A glycine, flanked by an aspartate and a tyrosine, leaves a stretch of backbone open in one loop of the target, a DUF3081 family protein from Shewanella. That loop, a helix and the neighbouring strands formed the site for a nanobody.

Target sequence: MNHAINMTQALRVYALVIDKGTKAQDSQQANTQQLNTESDDNSYCYEEMLAWSDYDGYTAYLKYNQVTLTLLFHGKYLLDYPSDAKLAAFIQKLNKLANEVK

Starting nanobody: QVQLVESGGGSVQAGGSLRLSCAASGTTSKIKALGWFRQAPGKEREGVAALNVNTGSTYYADSVKGRFTVSLDNAKNTVYLQMNSLKPEDTALYYCAAGYLAFGGYFEPENFSYWGQGTQVTVSA

A model of the two together, with the target as the first chain:
């Protein structure tokens, strides 16, 4: 089976990280060159899952251990990952966190 | 955590008007979308109107365009739904919803993280 992202789970995890996470970059100003100048640059982290979105909320991001999931309109998404092993770990983490949200 | 409290529902004759209110409280600074859904008995919950908090853009279901207007009072964190020219088919339980993401053109309930308890709107022929 191919590793498919469940958009409903991803959105639940996004909300969980925003709700229960802490700001990821409050104490590390030197490591902020990845922040977008026109987006909501306040990212949140919960159990090593990082979440942020563009200013208008039409694009959202989840990141864990070098894997980035980009959430787009119409149930579409993009994945950027360095290996199949790391992608599998990301999906496992996503499922674990999604189960914390009822 | 975000709490949503609806008010303004009731009974009205066809052709009448109602204004629904939804007060949002809690950790609202990251909310990007506020909207209204409705559910009639035996039917799926459907989107009615939505608003992007940061851009001010509004979105309407085809069945309510021209009759309903969604608006936001930022100072009060309150979203309104003005419902004019009401029809019996508008009868439903109306829910306020809040989400951390805004998806224009689509009213998918899974995109909203917080929901009110609902307020009943009944339109008599």

All structures and outcomes were computed, with effects on binding judged from a model's assessment of the interface and never measured. Numbering runs sequentially along each chain, without an antibody scheme. Every mutation was made in the binder, on the baseline, meaning the best design so far.

## Trial 1: K30R

K30, in CDR1, lay against target I18 and Y44 and hydrogen-bonded to the backbone of target N42. Predicted binding by the K30R variant resembled that of the baseline, which stayed. Arginine kept the packing and bonded instead to Y44 and the I18 backbone, so the two long, basic side chains seemed interchangeable.

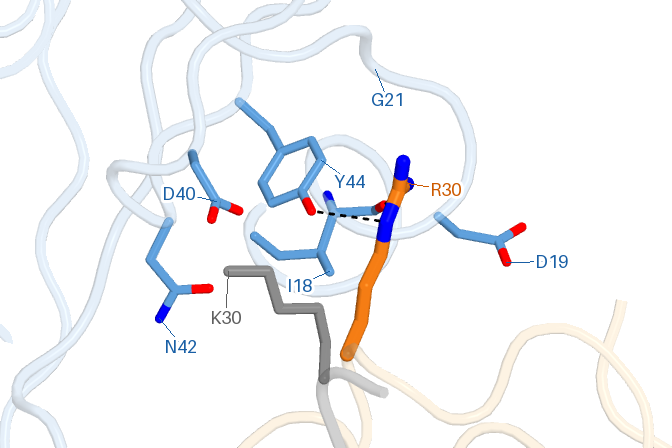
K30R near target I18, N42 and Y44, with the old side chain gray, the new one orange and target residues blue. Here and below, any dashes link polar atoms that lie close in one sampled model; only those that persist from model to model count as bonds in the text.

## Trial 2: L101D

L101, in CDR3, nestled against target Y14 and A60. The takeaway for L101D was that predicted binding deteriorated, and it was dropped. The variant could not be placed reliably, probably because a short, charged side chain suited this nonpolar spot poorly.

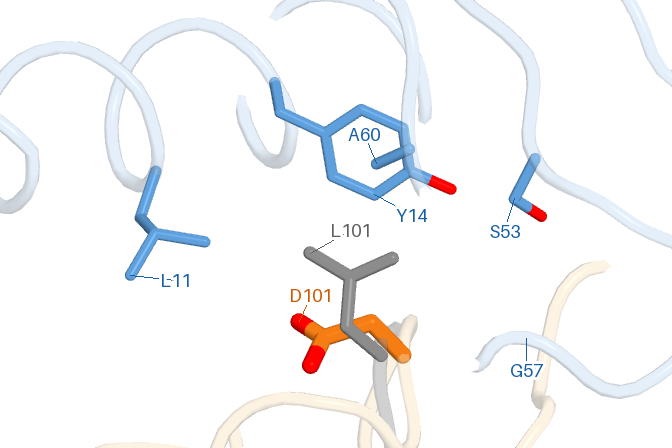
L101D near target Y14 and A60.

## Trial 3: Y100M

CDR3's Y100 covered Y14, A15, I18 and D19 on the target helix and hydrogen-bonded to D19. With Y100M, modelled binding appeared greatly diminished, and tyrosine stayed. No dependable pose emerged. Methionine is hydrophobic but has neither the flat ring nor the hydroxyl, and either may have been needed.

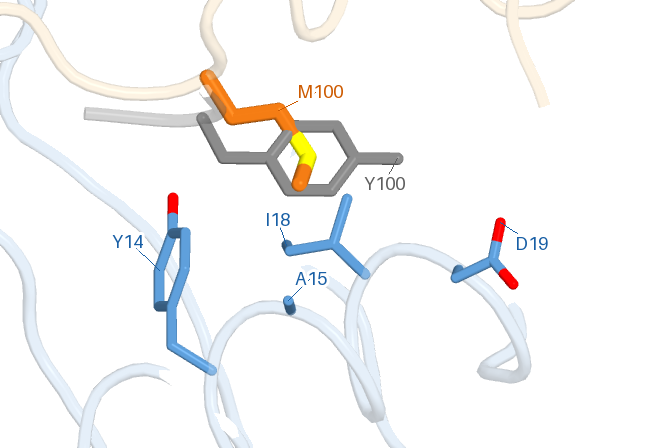
Y100M beside target Y14, A15, I18 and D19.

## Trial 4: Y59R/Y100D

Y59, in CDR2, hydrogen-bonded to target Y58, while Y100 lay along the helix. Predicted binding by Y59R/Y100D trailed the baseline badly, and neither mutation was kept. The pose was again uncertain. Losing the ring and putting an acid near target D19 could explain this, though Y59R may have contributed.

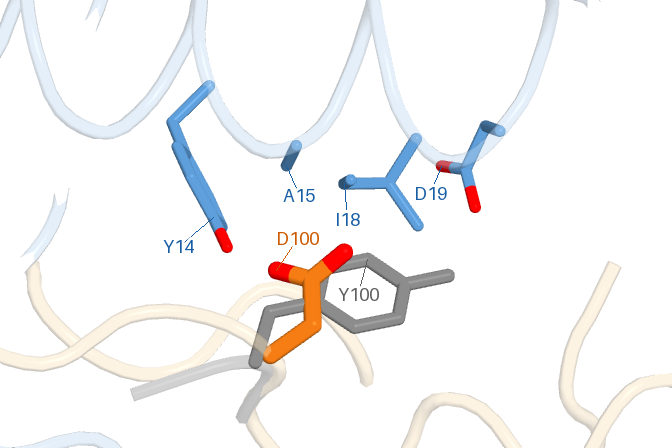
Y100D laid onto the earlier design's pose, beside target Y14, A15, I18 and D19.

## Trial 5: N111L

N111, in CDR3, only grazed target L11. The upshot of N111L was improved predicted binding, and it joined the baseline. Leucine packed against L11, plausibly a better partner for that hydrophobic residue, and binder E110 reached target T8. Binder K30 switched its bond from the N42 backbone to that of I18, while K32 lost its bond to target Y55 and Y100 its packing on Y14.

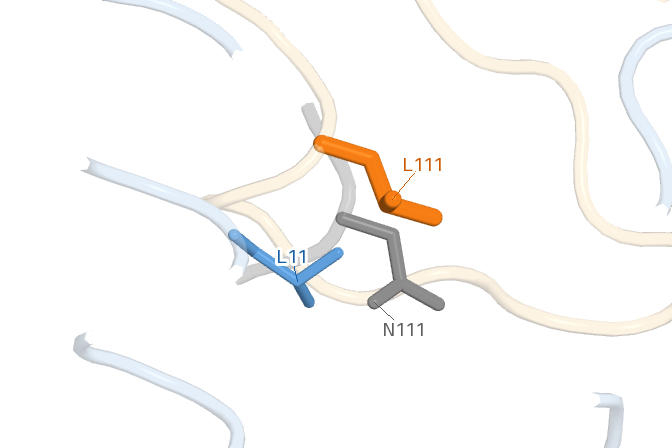
N111L beside target L11.

## Trial 6: S29F

S29, in CDR1, had no lasting contact with the target. With S29F, predicted binding appeared unaffected, so serine stayed. The ring merely brushed target Y44, probably burying little surface, and a new salt bridge from binder K32 to target D41 brought no evident gain.

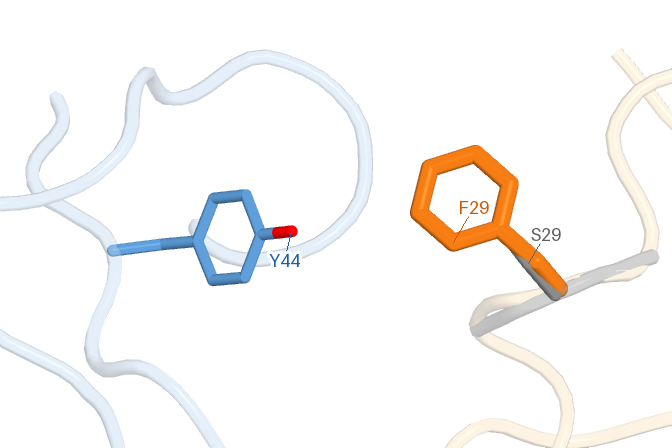
S29F near target Y44.

## Trial 7: N52S/N54R/S113N

In CDR2, N52 hydrogen-bonded to the backbone of target D56, and N54 to that of Y55, against which it also packed. S113, in CDR3, skimmed target A15. Predicted binding by N52S/N54R/S113N surpassed the baseline, and all three were carried forward.

S52 lost its predecessor's bond and N113 remained peripheral, but R54 kept the Y55 contacts and extended onto D56. In CDR3, L101 gained packing on target G57, A102 on Y58, and F103 a backbone bond to G57. Arginine may have suited this acidic region, although no mutation was isolated.

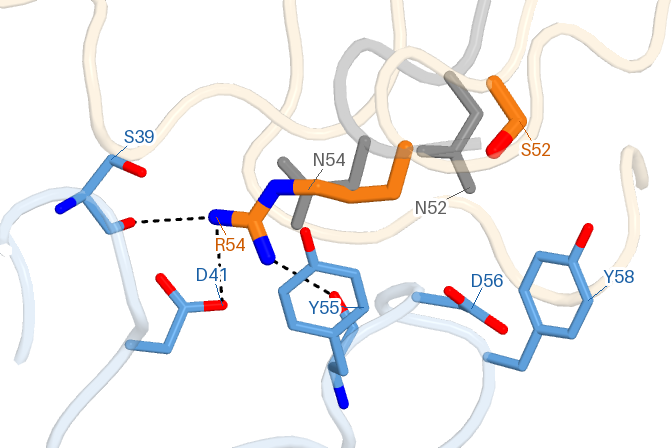
N54R and N52S near target D41, Y55, D56 and Y58.

## Trial 8: A102P/N113A

A102, in CDR3, made a backbone-to-backbone hydrogen bond with target G57 and rested on Y58, while N113 hardly reached target A15. The result of A102P/N113A was weaker predicted binding, and both were discarded. Proline packed on target D56 and G57, but the backbone bonds from positions 102 and 103 vanished, as did R54's packing on D56. Proline, lacking an amide hydrogen, was the likelier cause, since A113 stayed marginal.

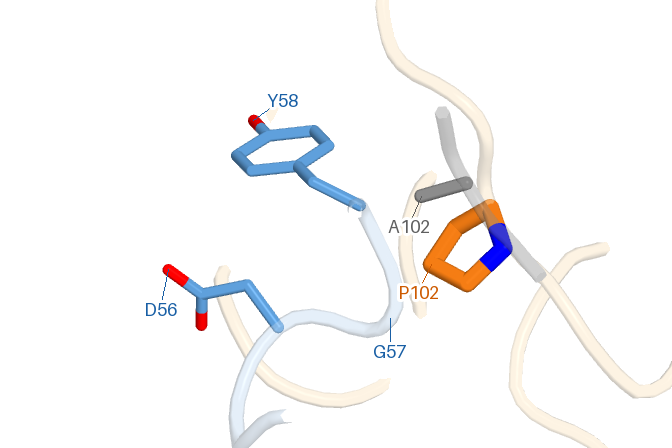
A102P beside target D56, G57 and Y58.

## Trial 9: Y106D/E108D

In CDR3, Y106 leaned on target F73 and H74, and E108 had no stable contact. With Y106D/E108D, predicted binding appeared enhanced, and the pair entered the baseline. Neither aspartate held a steady contact. Binder S52 gained a hydrogen bond to target Y58, but L101 and F103 lost contacts with G57, and F103 with L72. The contacts did not explain the gain.

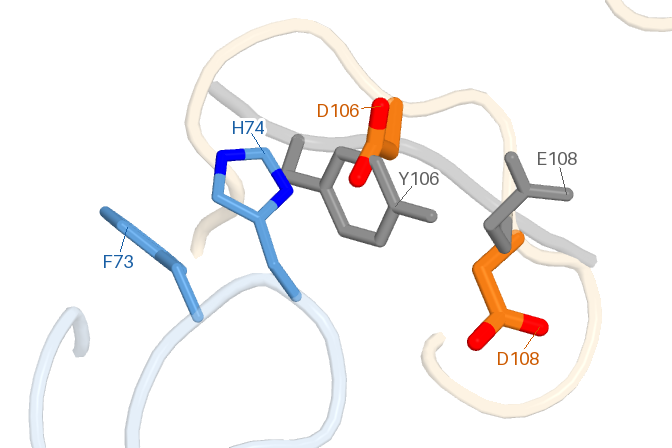
Y106D and E108D near target F73 and H74.

## Trial 10: L101G

L101 still sat against target Y14 and A60. Predicted binding by the L101G variant fell far behind the baseline, and leucine was retained. Glycine scarcely reached target Y14 and G57, the pose shifted, and binder S52 and A102 lost their contacts with Y58. Together with L101D, this suggested that hydrophobic bulk here helped seat the nanobody.

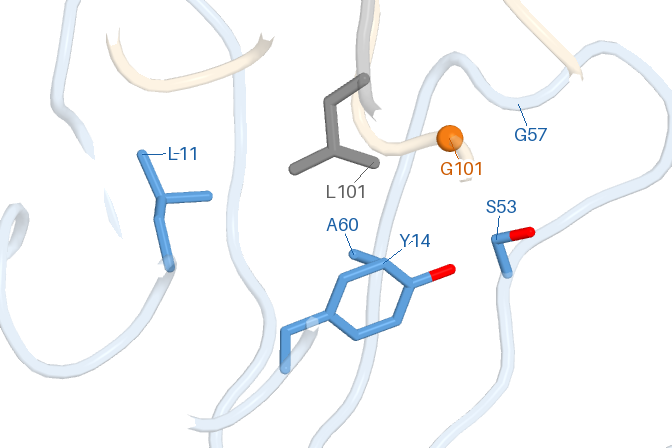
L101G near target Y14, G57 and A60.

## Trial 11: A102P

A102 still bonded to the target's G57 backbone and touched Y58. The takeaway for A102P alone was a steep drop in predicted binding, so alanine stayed. Proline packed on G57 without the bond, and binder S52, T55 and L101 lost contacts with target Y58, D56 and A60, respectively. Proline was thus harmful without N113A, probably by disrupting the backbone pairing.

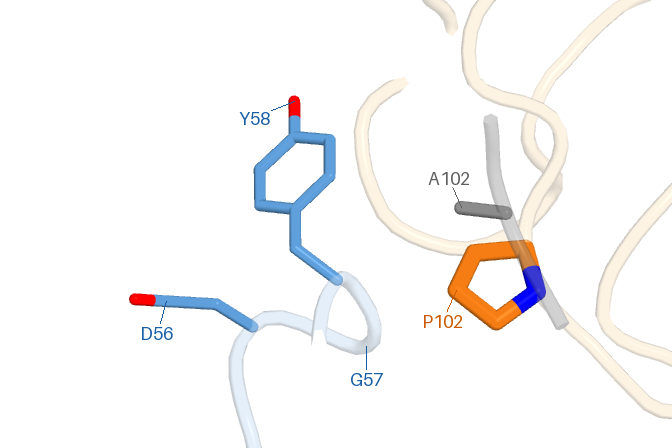
A102P beside target D56, G57 and Y58.

## Trial 12: Y59W/L111V/Y114Q

Y59 by now only grazed target Y58, L111 packed on L11, and CDR3's Y114 hydrogen-bonded to D19. With Y59W/L111V/Y114Q, modelled binding appeared unchanged, and the baseline stood. W59 and V111 had no steady contacts, and Q114 only brushed D19. New packing by binder L101, D106 and N113, on target G57, H74 and A15, may have offset the losses.

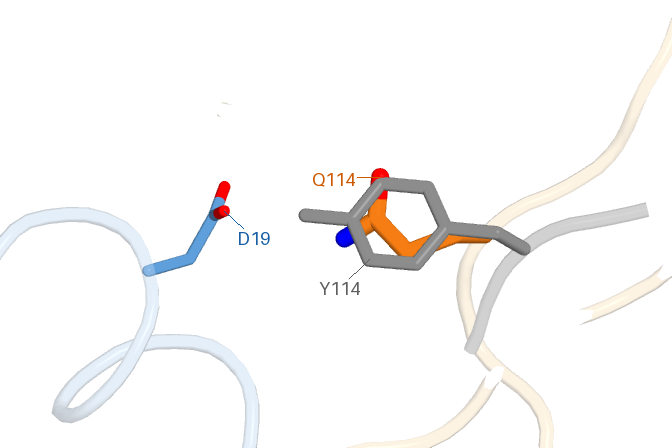
Y114Q near target D19.

## Trial 13: K30F/Y59H

K30 packed on target I18 and Y44 and bonded to the I18 backbone, while Y59 skimmed target Y58. Predicted binding by K30F/Y59H trailed the baseline, and both were dropped. F30 kept the packing without the bond, and H59 made no lasting contact. Since arginine had been tolerated at 30, losing a basic hydrogen-bond donor was a plausible cause, but Y59H could not be excluded.

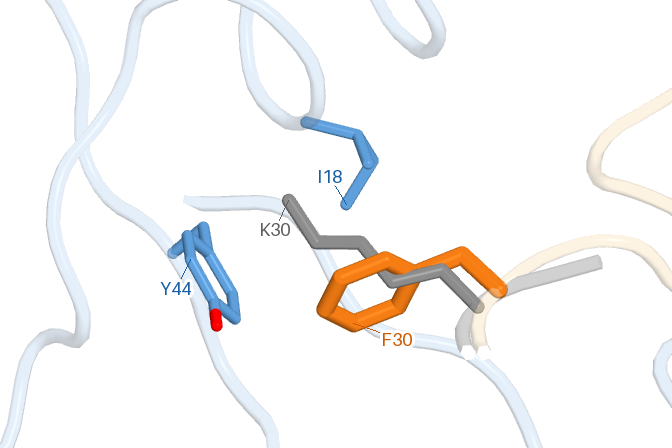
K30F beside target I18 and Y44.

## Trial 14: R54L

In this baseline, R54 formed a salt bridge with target D41, bonded to the Y55 backbone and packed on Y55 and D56. The upshot of R54L was that predicted binding deteriorated, so arginine remained. Leucine preserved the packing but neither polar interaction, suggesting that packing alone was not enough.

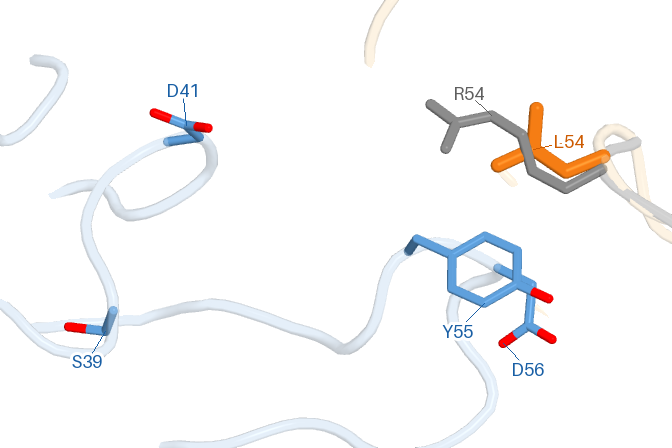
R54L near target D41, Y55 and D56.

## Trial 15: K30L/K32S

K30 held target I18 and Y44, while K32, also in CDR1, made a salt bridge with target D41 and a hydrogen bond to S53. With K30L/K32S, predicted binding appeared sharply diminished, and both lysines stayed. L30 retained only the Y44 packing, and S32 lightly touched target D56 and G57. Removing two positive charges and their bonds near an acidic surface was probably costly, though each mutation's share was unknown.

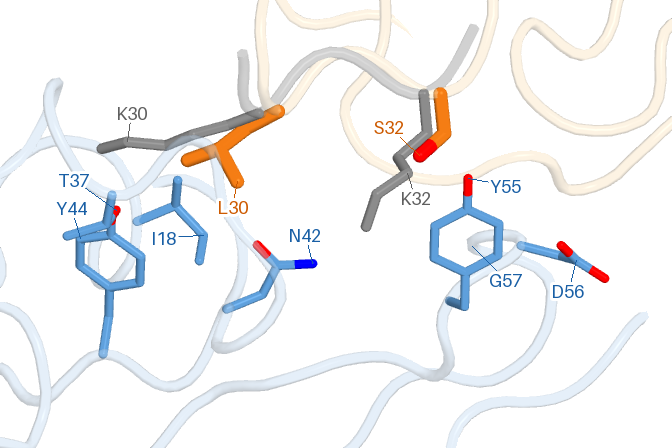
K32S and K30L near target I18, Y44, D56 and G57.

## Trial 16: S57D

Binder S57, in CDR2, made only glancing contact with target Y58. Predicted binding by the S57D variant surpassed the baseline, and the mutation was adopted. Aspartate hydrogen-bonded to Y58, plausibly reaching its hydroxyl better than serine had. Binder S52 traded its own bond to Y58 for packing, while Y59 gained packing on target F73 and F103 on L72.

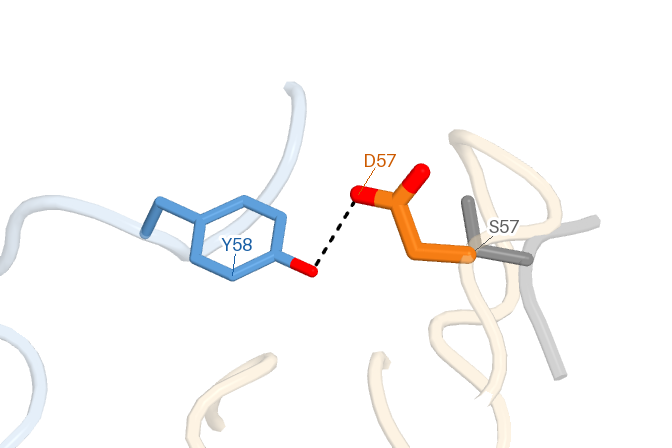
S57D beside target Y58.

## Trial 17: R54M

R54 now bonded to the target's Y55 backbone and packed on Y55 and D56, without a steady salt bridge. The takeaway for R54M was weaker predicted binding, and it was set aside. Methionine kept the packing but lost the bond, and although binder K32 picked up a bond to that backbone, Y59 and D106 lost their contacts around target F73 and H74. As with leucine, the likely shortcoming was a side chain lacking charge and hydrogen-bond donors.

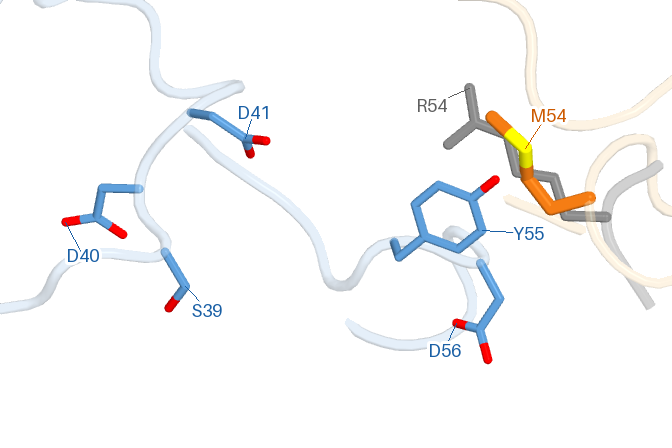
R54M near target D41, Y55 and D56.

## What the target wants

The best design came from trial 16 and carried N52S/N54R/S57D/Y106D/E108D/N111L/S113N. Its predicted binding was far better than at the start, with a confidently modelled interface.

Final nanobody: QVQLVESGGGSVQAGGSLRLSCAASGTTSKIKALGWFRQAPGKEREGVAALSVRTGDTYYADSVKGRFTVSLDNAKNTVYLQMNSLKPEDTALYYCAAGYLAFGGDFDPELFNYWGQGTQVTVSA

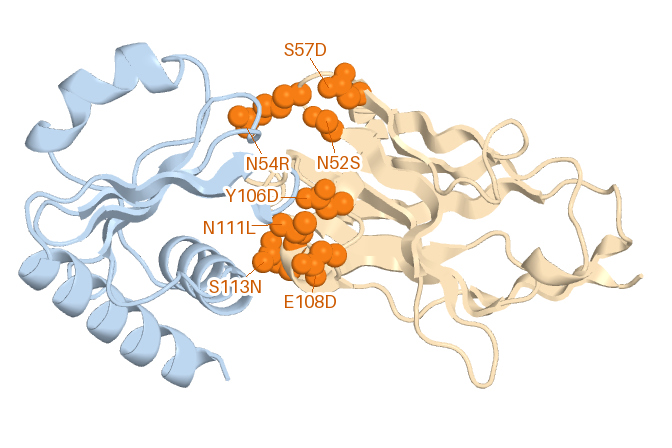
The final complex, with the target pale blue, the binder pale orange and side chains that differ from the start as orange spheres.

The predictions favored a CDR3 core with tyrosine at 100 against target A15, I18 and D19, leucine at 101 against Y14 and A60, and alanine at 102 pairing with the G57 backbone. Binder F103 covered target Y58, L71, L72 and F73, but was never varied.

Around this core, they favored long, basic side chains: lysine or arginine at 30 for target I18 and Y44, arginine at 54 for the Y55 backbone and nearby acids, and probably lysine at 32 for D41 and S53. Aspartate at 57 for target Y58 and leucine at 111 for L11 each helped alone, though valine at 111 was tolerated in combination. In the final model, binder D106 bonded to target H74 and E110 formed a salt bridge with R12, but neither was tested alone.

The predictions argued against replacing binder Y100, shrinking or charging L101, putting proline at 102, and swapping the basic residues of CDR1 and CDR2 for uncharged ones, even where their packing survived.